The surface in question, on ribosomal RNA small subunit methyltransferase D from a Gammaproteobacteria bacterium, consists mainly of helical stretches and neighbouring loops, with glutamines set among small and hydrophobic side chains. The binder is an antibody Fv, whose heavy chain (HC) and light chain (LC) are each numbered sequentially.

Target: MRIIAGTWRGRRIPVLNAEGLRPTKDMVRETLFNWLTPRMAGARCLDMFAGSGALGFEAASRGASHVLMLEQQAILVKHLRTQKDLLNATQIEIQQVDSLQYLASLQQIFDIVFIDPPFTALNMQQVLAVLHSSQCLTAHTLLYIEQSAAQGLPALPSGWHYERQKQSGDVVYGLVAIN

Starting design: VH: DVQLQESGPSLVKPSQTLSLTCSVTGDSVTDGYWSWIRKFPGNRLEYMGYVNYSAGPFYNPSLKSRISITRDTSKNQYYLDLNSVTTEDTATYYCANLVFGYWGQGTLVTVSA VL: DIVLTQSPATLSVTPGNSVSLSCRASQSVIVLLHWYQQKSHESPRLLIKYRSNLESGIPSRFRGRGRGTRFRLSINSVETEDFGMYFCQQLLGDLVTFGGGTKLEIK

Every structure and outcome here is a model's prediction, untested by experiment. The starting design has no reliable placement on the target.

## Mutant 1

Q: Say we engineer HC N52D, HC S54G and LC Y50Q into the binder. Predicted gain, loss, or no real change in binding?

A: Loss. These substitutions add a negative charge and remove a hydroxyl and an aromatic ring. Neither design docks convincingly, so contacts cannot explain the difference. We keep the starting design.

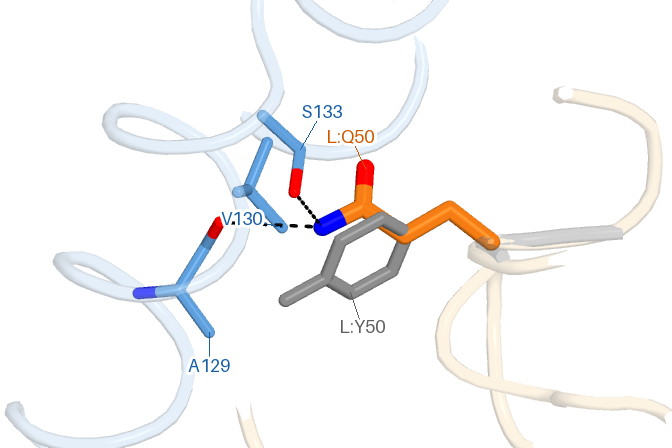
LC Y50Q near target A129, V130 and S133, with the old binder overlaid on the new pose (old side chain gray, new orange, target residues blue). In every panel, a dashed line is a polar contact in that particular model; a bond that most other predictions lack is treated as absent in the text.

## Mutant 2

Q: Would you expect HC G101D with LC V31I to make a better or a worse binder?

A: A worse one, by prediction. The HC's third binding loop gains a charge and the LC's first gains a little bulk, but the placement remains too uncertain to say why this hurts. Neither substitution is kept.

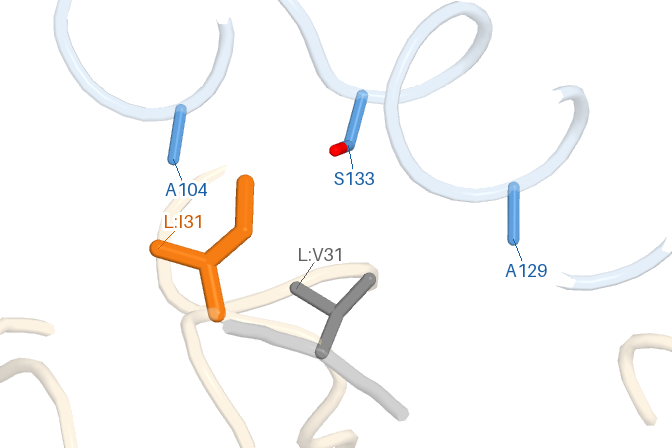
LC V31I beside target A104, A129 and S133.

## Mutant 3

Q: Do LC V31I, L91S and L92Y compromise predicted binding relative to the best design so far?

A: No, they improve it greatly, and a credible pose emerges. LC I31 rests against target A129 and V130, a hydrophobic match. LC S91 hydrogen-bonds to target Q126 through both backbone and side chain. LC Y92 lies against target Q101 and hydrogen-bonds to it and to D98.

Leucine side chains cannot form such bonds, so the new hydroxyls plausibly suit this polar region. No substitution is isolated, however, and V31I also appears in the unsuccessful mutant 2. All three carry forward.

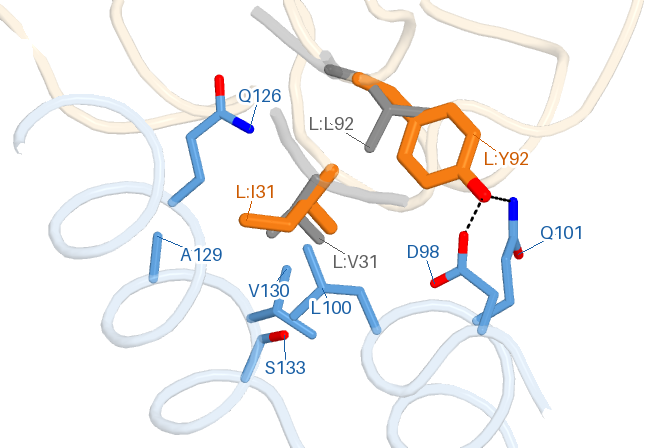
LC V31I and L92Y among target D98, Q101, Q126, A129 and V130.

## Mutant 4

Q: Suppose we introduce HC Y33K and revert LC I31V. Is the forecast a gain, a loss, or no real change?

A: A large loss, with no dependable pose left. HC Y33 only grazes target Q151, whereas LC I31 sits on A129 and V130. Valine may fill that space less well, or lysine's charge may be unwelcome. We discard both.

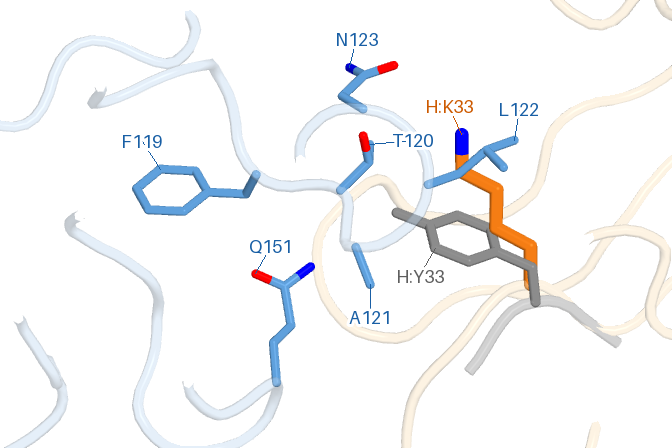
HC Y33K, overlaid on the earlier design's pose, near target F119, A121, L122 and Q151.

## Mutant 5

Q: How would you assess LC I31L with LC Y92R: a better or a worse predicted binder?

A: Much worse, and the docking becomes uncertain. Leucine branches differently from the isoleucine that fits against target A129 and V130. Arginine could in principle pair with target D98, but it replaces a ring and hydroxyl that engage Q101 and D98 together. Either could be responsible, and neither stays.

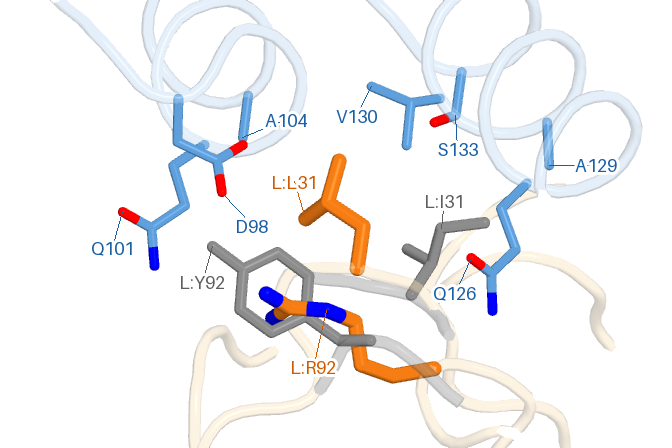
LC Y92R and I31L with target D98, Q101, A129 and V130.

## Mutant 6

Q: Does HC Y33R with LC I30G weaken computed binding against the best design so far?

A: Yes, severely, leaving no trustworthy placement. LC I30 nestles among target L100, Q101, A104 and V130, and glycine has no side chain to fill that space. This seems a likely cause, although HC Y33, at the edge of target Q151, again gives way to a positive charge. The pair is dropped.

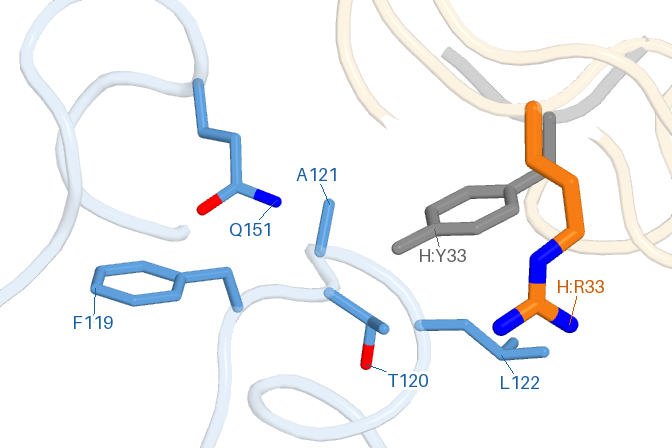
HC Y33R, superimposed on the earlier design's pose, near target F119, T120, A121 and Q151.

## Mutant 7

Q: Say we install HC D31R and HC Y53F. Gain, loss, or no real change in modelled binding?

A: Gain. HC D31 hydrogen-bonds to the backbone of target Q151, while its replacement merely brushes A150. HC Y53 has no persistent contact, but F53 settles against target A150. A ring without a hydroxyl may suit that small nonpolar residue enough to outweigh the lost bond, though the two effects cannot be separated. Both join the best design so far.

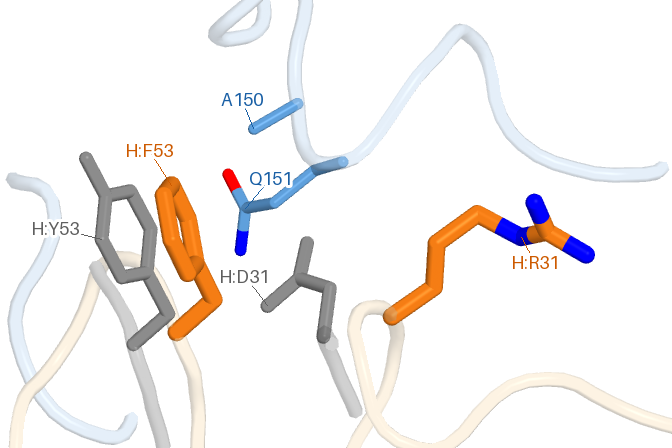
HC D31R and Y53F next to target A150 and Q151.

## Mutant 8

Q: Should HC Y50F with LC I30L yield a better or a worse binder in the model?

A: A worse one. HC position 50 makes no lasting contact in either form. LC L30 keeps isoleucine's contacts with target L100 and Q101 but loses V130. Hydrogen bonds also vanish from LC S28 to target Q101 and from LC R67 to the target S133 backbone.

New ones, from HC Y33 to the target L122 backbone and HC S54 to target S148, evidently do not compensate. Side-chain shape may matter at LC 30. We keep neither substitution.

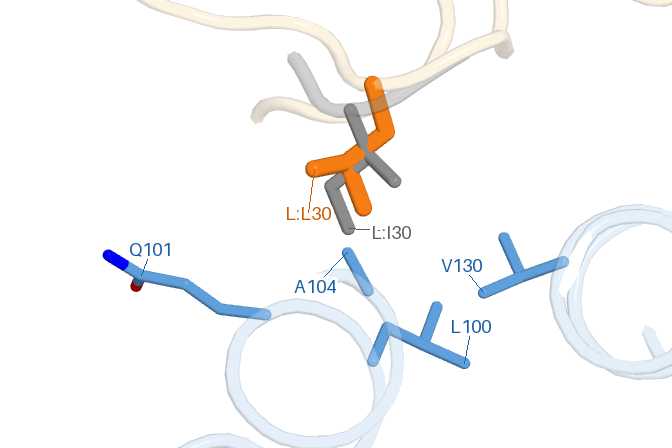
LC I30L against target L100, Q101, A104 and V130.

## Mutant 9

Q: Do HC S54E and HC F58Y compromise expected binding relative to the best design so far?

A: No, they improve it. HC S54 only skims target F119 and Q151, whereas the longer glutamate hydrogen-bonds to S148, whose hydroxyl is a natural partner for a carboxylate. HC position 58 has no consistent contact before or after. The new bond is a plausible explanation, but F58Y is not tested alone. Both carry forward.

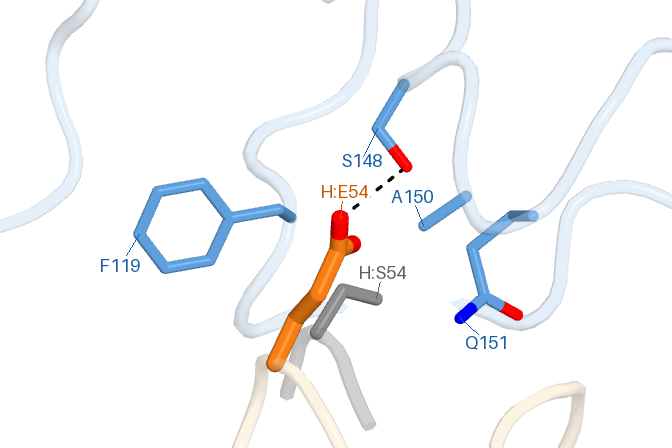
HC S54E with target F119, S148, A150 and Q151.

## Mutant 10

Q: Imagine adding HC P57T, HC G101D and LC N53Q. Predicted gain, loss, or no real change?

A: Loss. None of the original residues holds a regular contact, and among the replacements only LC Q53 even grazes the target, at A129. Elsewhere, HC F53 gains packing on target Q151, but hydrogen bonds disappear from HC G32 to Q151, HC E54 to S148 and LC S28 to Q101. Replacing proline and glycine may reshape the loops indirectly. All three are discarded.

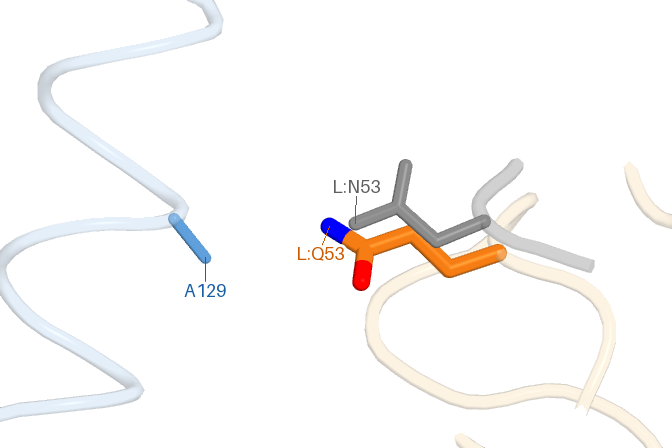
LC N53Q near target A129.

## Mutant 11

Q: What is your assessment of HC Y33D, N52D and V99G: better or worse predicted binding?

A: Far worse. HC D33 packs against target L122 in place of tyrosine's light contacts with F119, A121 and N123. HC position 52 stays marginal, near target Q151. HC V99 rests on target N123 and Q125, but glycine scarcely reaches Q125, and the HC G32 backbone bond to Q151 also goes. Lost packing and two added charges beside largely uncharged loops could both contribute. None is retained.

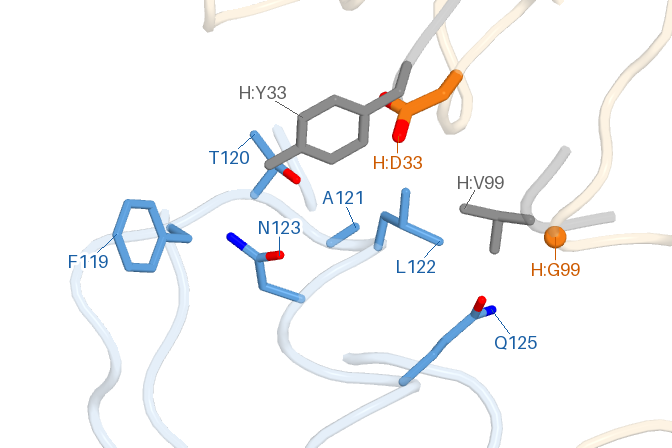
HC Y33D and V99G alongside target F119, A121, L122, N123 and Q125.

## Mutant 12

Q: Is LC S28R with LC Y50A predicted to compromise binding against the best design so far?

A: Yes, heavily, and no reliable pose remains. LC S28 hydrogen-bonds to target Q101 through backbone and side chain, an arrangement that bulky arginine may disrupt. LC Y50 covers target Q126 and A129 with a ring that alanine cannot match. Both substitutions are dropped.

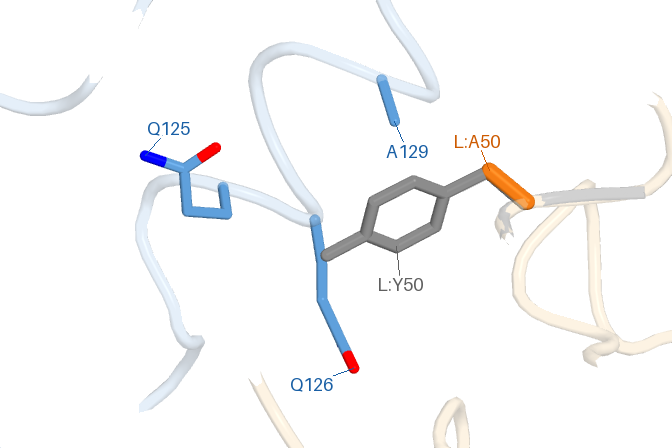
LC Y50A, placed on the earlier design's pose, near target Q125, Q126 and A129.

## Mutant 13

Q: Say we engineer in LC S28H and LC Y92K. Does the model give a gain, a loss, or no real change?

A: A large loss. LC H28 hardly reaches target Q101, to which serine hydrogen-bonds. LC K92 forms a salt bridge with target D98, but gives up tyrosine's packing and hydrogen bonding with both D98 and Q101. The charge pair apparently cannot replace the hold on Q101, so we keep neither.

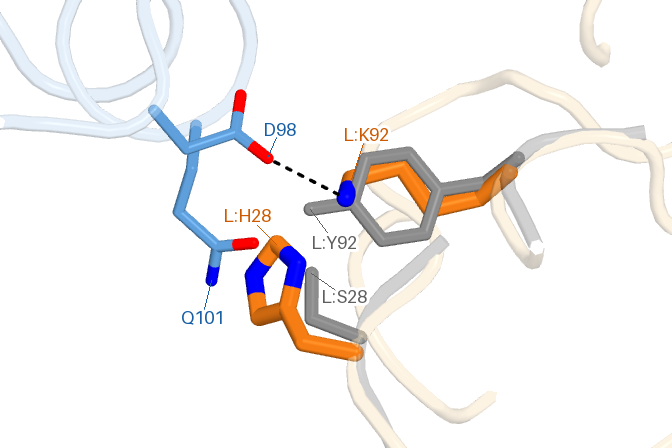
LC Y92K and S28H facing target D98 and Q101.

## Mutant 14

Q: Would you judge HC E54I with LC I30E to make a better or a worse binder, as computed?

A: A much worse one, without a convincing placement. Isoleucine at HC 54 cannot reproduce the hydrogen bond to target S148. Glutamate at LC 30 puts charge where isoleucine meets target L100, Q101 and V130, a mostly hydrophobic spot. Each probably mismatches its surroundings, and both are discarded.

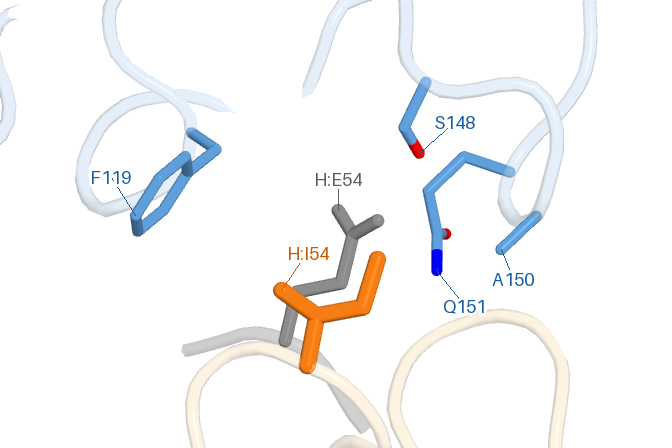
HC E54I, overlaid on the earlier design's pose, near target F119, S148, A150 and Q151.

## What this target wants

The overall best is mutant 9, carrying HC D31R, Y53F, S54E and F58Y with LC V31I, L91S and L92Y. It is predicted to bind far better than the starting design, with moderate confidence in its interface.

Final design: VH: DVQLQESGPSLVKPSQTLSLTCSVTGDSVTRGYWSWIRKFPGNRLEYMGYVNFEAGPYYNPSLKSRISITRDTSKNQYYLDLNSVTTEDTATYYCANLVFGYWGQGTLVTVSA VL: DIVLTQSPATLSVTPGNSVSLSCRASQSVIILLHWYQQKSHESPRLLIKYRSNLESGIPSRFRGRGRGTRFRLSINSVETEDFGMYFCQQSYGDLVTFGGGTKLEIK

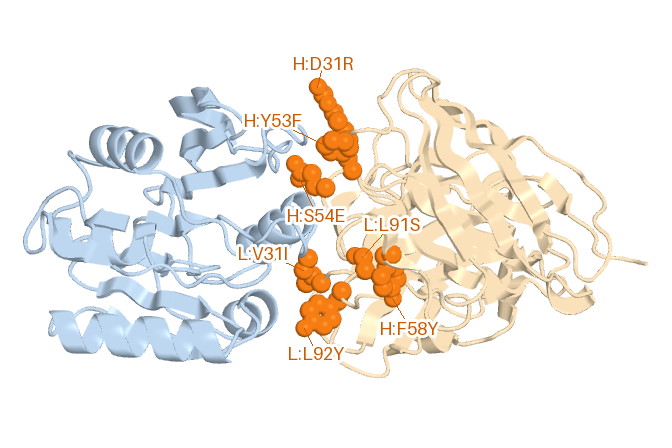
The final complex, with the target pale blue, the binder pale orange and side chains that differ from the start as orange spheres.

The predictions favor an LC that covers the target's helical patch around L100, A129 and V130 with hydrophobic side chains: I30, I31, L32 and the ring of Y50. Around these, they favor hydroxyl-bearing residues, with LC S28 bonding to target Q101, LC S91 to Q126, and LC Y92 to D98 and Q101. On the HC, they favor V99 against target N123 and Q125, the G32 backbone bonded to Q151, and a hydrogen-bond acceptor such as E54 reaching S148.

Since substitutions always come in groups, the cautions are inferences. Avoid shrinking, reshaping or charging the hydrophobic LC residues, enlarging LC S28, trading LC Y92 for a positive charge, or putting charge at HC 33 or HC 101.